# Nanobody side-chain changes at the surface of a bacterial HotDog ACOT-type protein

The target is a bacterial HotDog ACOT-type domain-containing protein: MQFFSRKWVKPEDLNANKTLFGGRLLGWIDEEAAIYAMCQLKDKKVVTKFMSEINFVSAATYGDVIEIGLKTLAFGRTSVTMQCEVRNKDTKQKILTVDKIVFVLLDEDGKPKPHGITMPE

The starting binder is a nanobody (VHH): EVQLVESGGGLVQPGRSLTLSCAASGFSLRNYVMGWYRQAPGKQRELVAAIVADDTKYADSVKGRFTISRDNAKNSIYLQMNSLRPEDTALYYCARLNLRYGQSYAVWGQGTQVTVSS

Folding the sequences together gives this model.
Amino acid sequence: MQFFSRKWVKPEDLNANKTLFGGRLLGWIDEEAAIYAMCQLKDKKVVTKFMSEINFVSAATYGDVIEIGLKTLAFGRTSVTMQCEVRNKDTKQKILTVDKIVFVLLDEDGKPKPHGITMPE
Amino acid sequence: EVQLVESGGGLVQPGRSLTLSCAASGFSLRNYVMGWYRQAPGKQRELVAAIVADDTKYADSVKGRFTISRDNAKNSIYLQMNSLRPEDTALYYCARLNLRYGQSYAVWGQGTQVTVSS
């Protein structure tokens, strides 16, 4: 698991209970996961196909710095599957996990394209 | 085909309650950020409430009065609107938000009118 991104939780990021809104966090995760997939597949034409079970473990609040970690699980013919963990940077407390995020490589016509990658970098 | 269909709008008196419904078809809403937006005449469309899993967010103007909820079995979201005010008058839209781009690439319903007037 490599932690690539740090985000400071700001007041505008909060939900009704004054904690980081899960939708805001998932948007950050999708962005980082897409960049990770581009690096792994060496191509920018990736799209999010699937995001599996999202486990809300603990809250983050105003002023916290969080880290988004990603780990490759598998390569399919046209896809890469990864898992995600979000944690507090200082305490290392888990905030959220996503068991599987799947990206698909597309060709110029928007169709799935084989990538030939079998090993993560 | 992905579709969102809102219902439950109408004319109500100030202080009354109304429940909006949004039925989703063509996808399962359980893993998406879903939201209610509203647009009053001459104003920009604004977020009212959003939900993902059991996590919710509200506009300041509706906190304590409105409640968003989700029923995965019915593939639907709801907006319970209590203590309605004339300034809540708007066309209310259901949306499936894009995780990365938010409302810019959202899927929208056609809207349901809520009018709060004596």

Numbering is sequential along each chain and follows no antibody scheme. All structures and binding changes are computed from modelled interfaces, not measured.

The site centres on a target helix bearing Gly22, Gly23, Leu26, Gly27 and Asp30, where the glycines leave room for close packing. It is flanked by a loop containing Asn15 and Phe21 and by strand residues from Val46 to Phe56. In the starting binder, CDR2 gathers around target Phe21, while CDR3 meets target Asp30 through Leu99 and Arg100. Each round modifies the parent, the best design so far, and is compared with it.

## Round 1. A53L/D55E

The CDR2 pair A53L/D55E is predicted to weaken binding. In the parent, Ala53 rests against target Phe56, and Asp55 hydrogen-bonds to target Asn15 and the Gly22 backbone. Glutamate keeps the charge but may overreach those partners, and leucine needs more room than alanine. The variant cannot be placed reliably, so neither change can be singled out. Both are dropped.

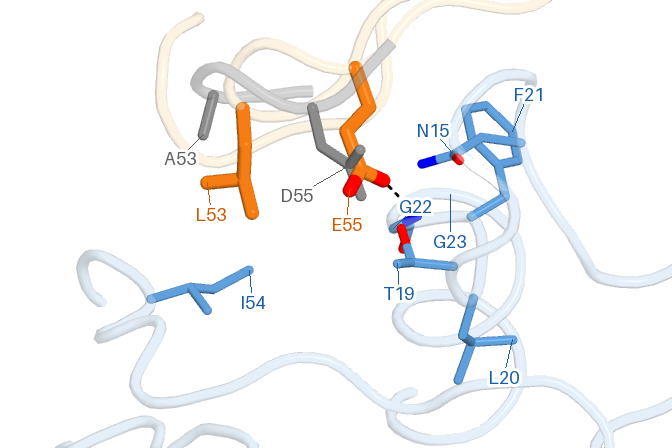
A53L/D55E near target Asn15, Phe21, Gly22 and Ile54, with old side chains in gray, new ones in orange and target residues in blue. Dashes in these pictures mark polar contacts in a single prediction; the text goes by what most predictions agree on, which may be fewer bonds.

## Round 2. L99F

With L99F in CDR3, predicted affinity increases. Phenylalanine keeps leucine's contacts with target Asp30 and Met51, reaches Leu26 and forms a main-chain hydrogen bond with Gly27. Elsewhere, binder Val52 trades target Leu26 for Phe56, and binder Asn31 loses its bond to the target Met51 backbone. The broader ring probably covers the helix well enough to outweigh that loss. L99F is carried forward.

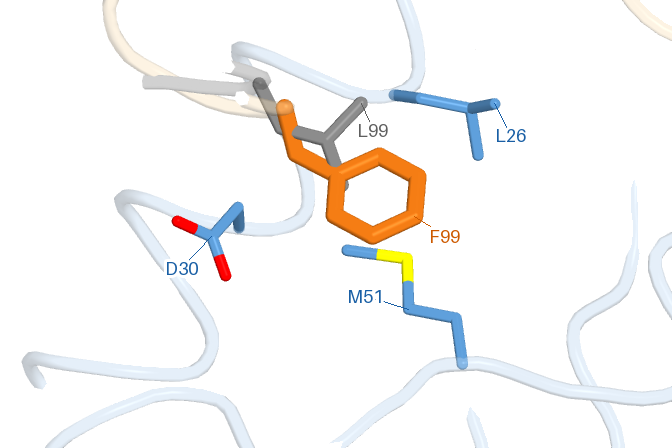
L99F beside target Leu26, Asp30 and Met51.

## Round 3. A53K

A53K in CDR2 is expected to hurt binding. Lysine retains the contact with target Phe56 and adds packing and a hydrogen bond at target Ile54. However, binder Arg100 gives up target Glu31 and its salt bridge to Asp30, settling against Val47, while binder Tyr101 meets target Val46. In this parent, the CDR3 losses may exceed the local gain. Ala53 stays.

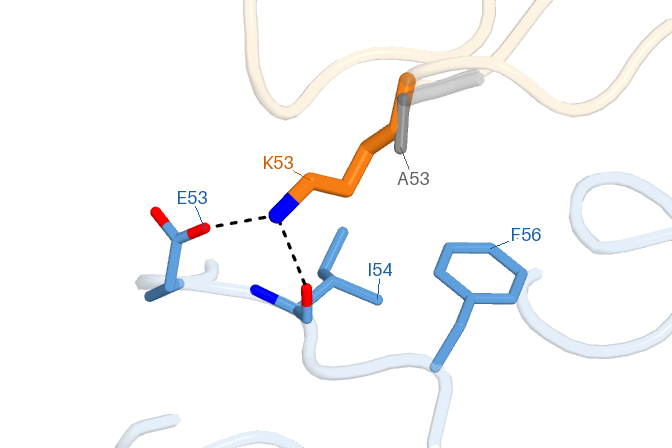
A53K with target Glu53, Ile54 and Phe56.

## Round 4. D54S

After D54S in CDR2, predicted binding is weaker. Binder Asp54 has no persistent target contact, and the variant's placement is uncertain, so the contacts do not explain the result. The parent is kept.

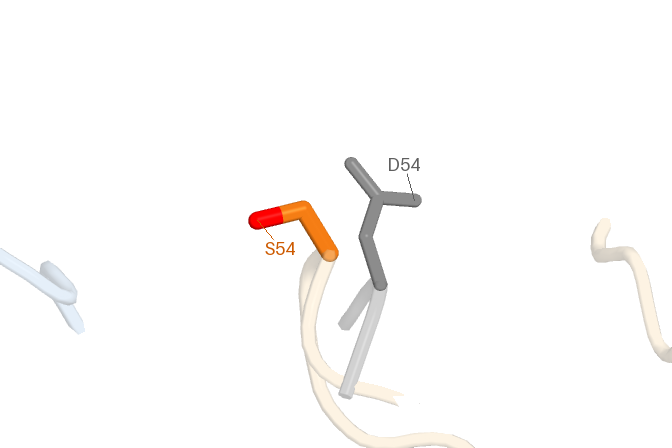
D54S, with no target residue near enough to draw.

## Round 5. K57I

K57I in CDR2 is predicted to weaken binding greatly. The parent's Lys57 lies along target Asn15 and Phe21 and hydrogen-bonds to the Glu12 backbone. No dependable model of the new complex emerges, but isoleucine is shorter and lacks the amino group, suggesting that nonpolar packing alone cannot replace this polar anchor. The change is discarded.

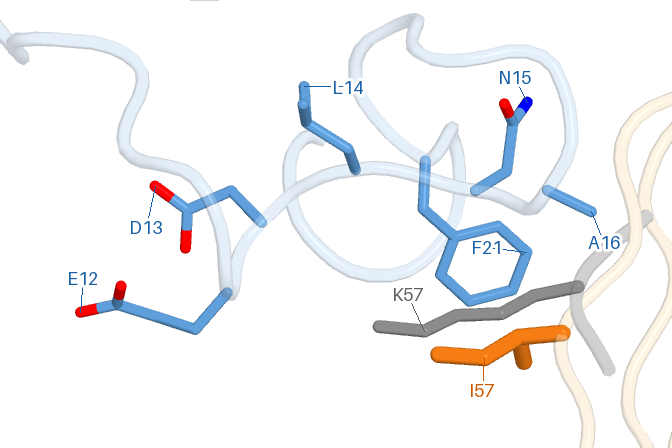
K57I alongside target Glu12 through Ala16 and Phe21.

## Round 6. V52I/A106P

When V52I/A106P is introduced, predicted affinity increases. In CDR2, Ile52 keeps valine's contacts with target Phe21, Gly22 and Phe56 and adds Leu26, plausibly filling this hydrophobic patch more fully. Position 106 in CDR3 makes no stable contact as either residue.

Binder Phe99 also exchanges packing on target Met51 for Gly27, and binder Lys57 gains a bond to the target Leu14 backbone. At target Asp30, a hydrogen bond from the binder's Tyr101 backbone replaces the Arg100 salt bridge. The two changes cannot be credited separately, and both enter the parent.

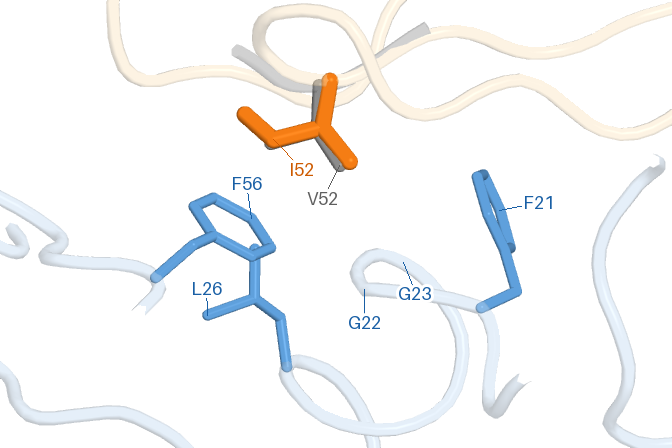
V52I among target Phe21, Gly22, Gly23, Leu26 and Phe56.

## Round 7. N31L/D55R/K57Y

With N31L/D55R/K57Y, predicted binding is much weaker. The parent's Asn31, in CDR1, only grazes the target strand, whereas its Asp55 and Lys57 hydrogen-bond to target Asn15 and the backbones of Glu12, Leu14 and Gly22. Reversing one charge and replacing the other with a ring probably disrupts this network, although the variant has no reliable bound position to inspect. None of the changes is kept.

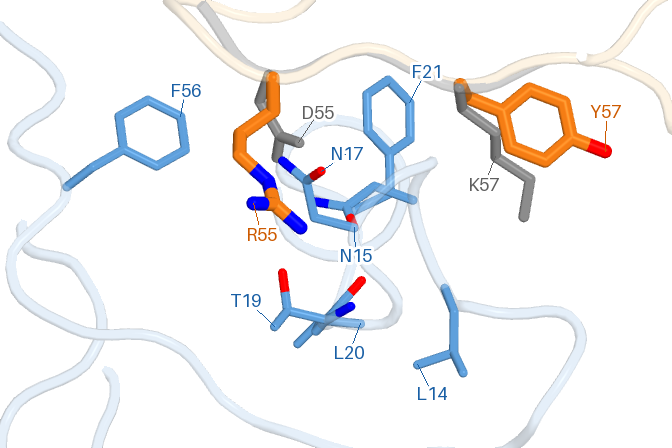
D55R/K57Y, with the variant overlaid on the parent's pose, near target Leu14, Asn15, Phe21 and Phe56.

## Round 8. A53K

A53K, applied to the current parent, is predicted to strengthen binding. Where alanine touches only target Phe56, lysine also contacts Ile54 and forms a salt bridge with target Glu53. Binder Arg30 pairs with the same glutamate, and binder Asn31 bonds to the target Ile54 backbone.

The contrast with round 3 shows that the surrounding sequence matters. After V52I/A106P, binder Arg100 has no salt bridge to target Asp30 left to lose, which may let the gains along the strand prevail. Lys53 is retained.

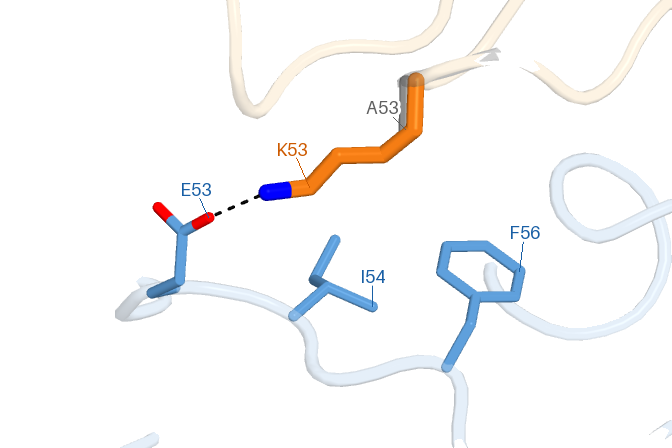
A53K next to target Glu53, Ile54 and Phe56.

## Round 9. F99P/S104V

The CDR3 changes F99P/S104V sharply decrease predicted affinity. Pro99 still meets target Gly27 and Asp30 but loses Leu26, and binder Tyr101 no longer bonds to the target Lys44 backbone. Binder position 104 has no lasting contact in either design. Proline's short reach and constrained backbone are a plausible cause, though S104V may contribute. The parent stands.

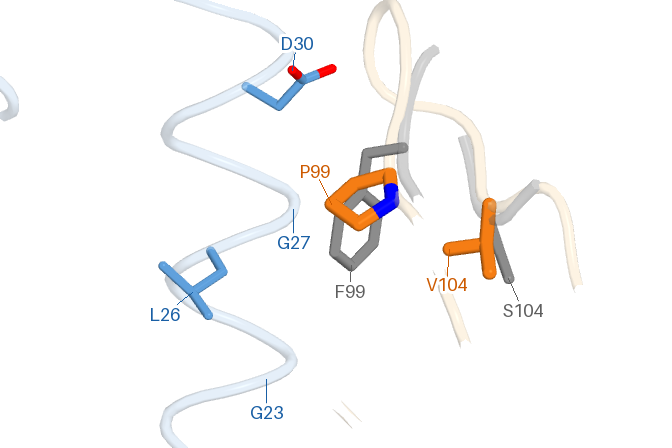
F99P/S104V with target Gly23, Leu26, Gly27 and Asp30.

## Round 10. N31S/V33W/Y101V

N31S/V33W/Y101V is expected to hurt binding severely. In the parent's CDR1, Asn31 engages target Glu53 and Ile54, and Val33 sits against target Gly23. In CDR3, Tyr101 lies on target Ala34, Met38 and Val46 and bonds to the Lys44 and Val46 backbones. Valine offers neither tyrosine's reach nor its hydroxyl, and tryptophan may crowd the helix. Without a trustworthy pose these remain inferences, and all three changes are dropped.

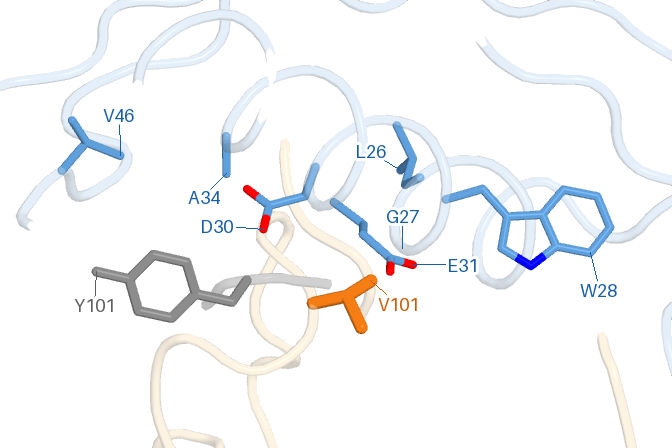
Y101V, with the variant overlaid on the parent's pose, near target Asp30, Glu31, Ala34 and Val46.

## Round 11. Y105V

Y105V in CDR3 decreases predicted affinity. Neither residue consistently touches the target, so direct contacts offer no explanation, although the ring might support the shape of its own loop. Tyr105 remains.

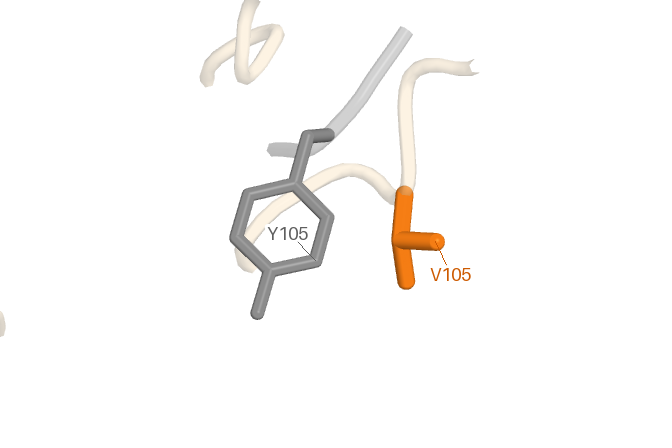
Y105V, with no target residue within drawing range.

## Round 12. Y58W

Y58W leaves predicted binding about the same. Both aromatic side chains at this CDR2 position contact target Ala16, and the larger ring finds no further partner. The parent keeps Tyr58.

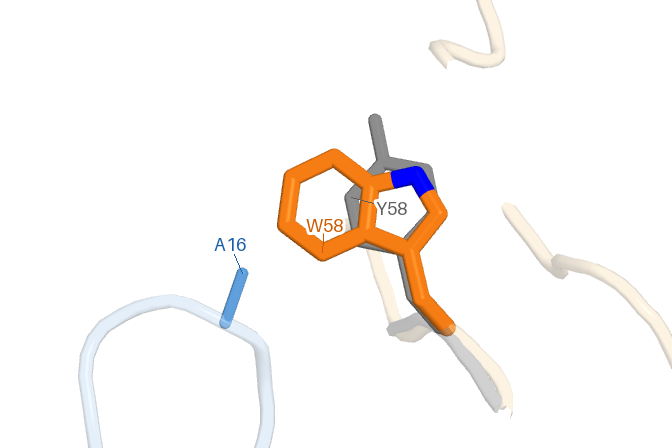
Y58W beside target Ala16.

## Round 13. V33L/D54S/S104P

For V33L/D54S/S104P, predicted binding is stronger. Leu33 in CDR1 keeps the contact with target Gly23 and extends to Phe21, although binder Asn31 loses its bond to the target Ile54 backbone. Binder positions 54 and 104 make no sustained contact before or after.

Added hydrophobic packing is the visible gain, and proline might stiffen CDR3, but neither is tested alone. D54S, unfavorable by itself in round 4, may be either harmless here or outweighed. All three changes are carried forward.

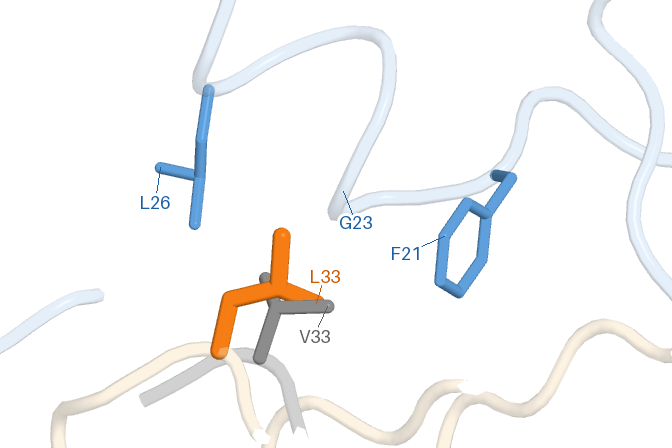
V33L near target Phe21, Gly23 and Leu26.

## Round 14. N31V

With N31V in CDR1, predicted affinity is essentially unchanged. Asparagine only brushes the target strand, whereas valine rests on target Glu53. Binder Lys53 also gains packing there and a bond to the target Ile54 backbone. These extra contacts bring no evident benefit, and Asn31 stays.

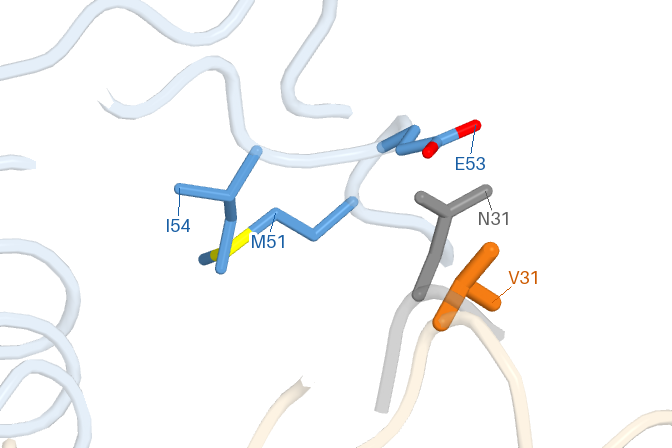
N31V with target Met51, Glu53 and Ile54.

## Round 15. L97I

L97I in CDR3 is expected to help binding. Neither isomer has a regular partner on the target, so the contacts leave the gain unexplained. Branching closer to the backbone might favor the loop's bound shape. Ile97 joins the parent.

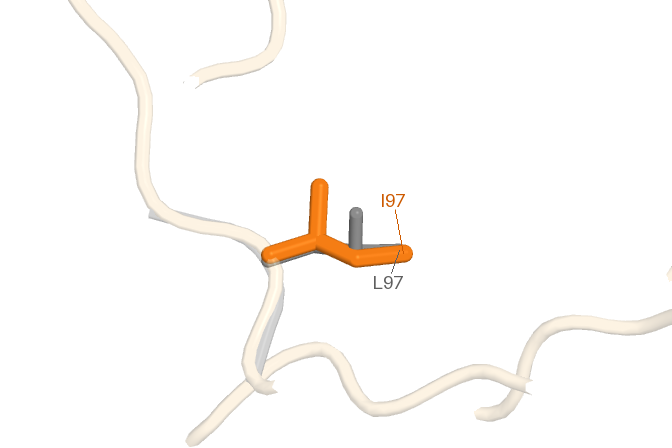
L97I, with no target residue close enough to show.

## Round 16. G102N

G102N in CDR3 is predicted to weaken binding substantially. The Gly102 backbone hydrogen-bonds to target Asp30, whereas asparagine holds no stable contact. Neighboring binder Tyr101 also loses its bonds to the target Lys44 and Val46 backbones, and new packing of binder Lys53 on target Ile54 does not compensate. Glycine probably permits a close approach or turn that a side chain disturbs. Gly102 is kept.

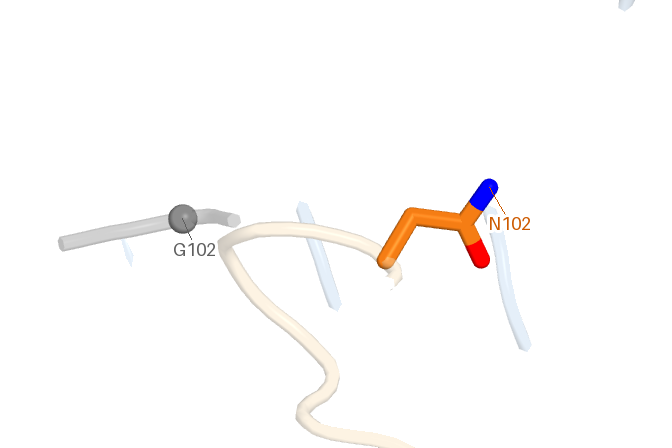
G102N, with the parent overlaid on the variant's pose and no target residue near enough to draw.

## The resulting design

The best design overall comes from round 15: EVQLVESGGGLVQPGRSLTLSCAASGFSLRNYLMGWYRQAPGKQRELVAAIIKSDTKYADSVKGRFTISRDNAKNSIYLQMNSLRPEDTALYYCARINFRYGQPYPVWGQGTQVTVSS

It carries V33L/V52I/A53K/D54S/L97I/L99F/S104P/A106P. Its predicted binding is much stronger than that of the starting nanobody, and its interface is modelled with confidence.

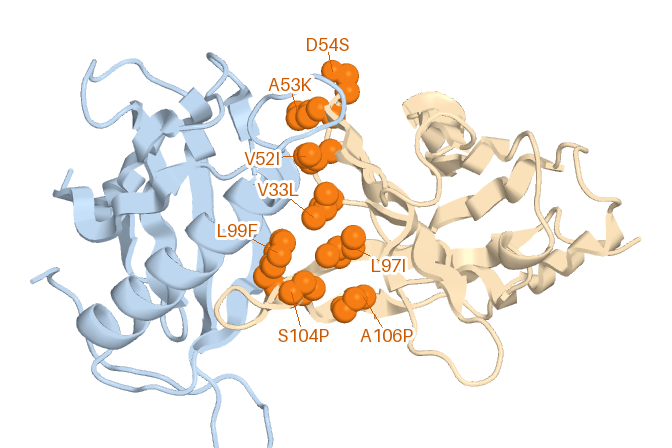
The final complex, with the target in pale blue, the binder in pale orange and side chains that differ from the start as orange spheres.

## What this target wants from a binder

The predictions favor hydrophobic coverage of target Phe21, Leu26, Phe56 and the helix glycines. The binder supplies this with the aliphatic Leu33 and Ile52, the small Ala50 and the aromatic Phe99. Binder Lys53 is favored only after V52I/A106P, and in the final model it rests on target Phe56 without its earlier salt bridge.

Polar anchors flank this patch. Binder position 55 suits a short acid that bonds to target Asn15 and Gly22, and position 57 a long hydrogen-bond donor that reaches the target Glu12 and Leu14 backbones. In CDR3, Tyr101 offers a ring for target Ala34 and Met38 and a hydroxyl for the Lys44 and Val46 backbones. Its own backbone and that of Gly102 hold target Asp30.

The predictions disfavor replacing binder Lys57 with isoleucine, Gly102 with asparagine or Tyr105 with valine, as well as the combinations that remove Asp55, Phe99 or Tyr101. Valine at binder position 31 and a larger ring at 58 offer little. The favored design adds modest hydrophobic bulk at the centre of the site while preserving the polar anchors on either side.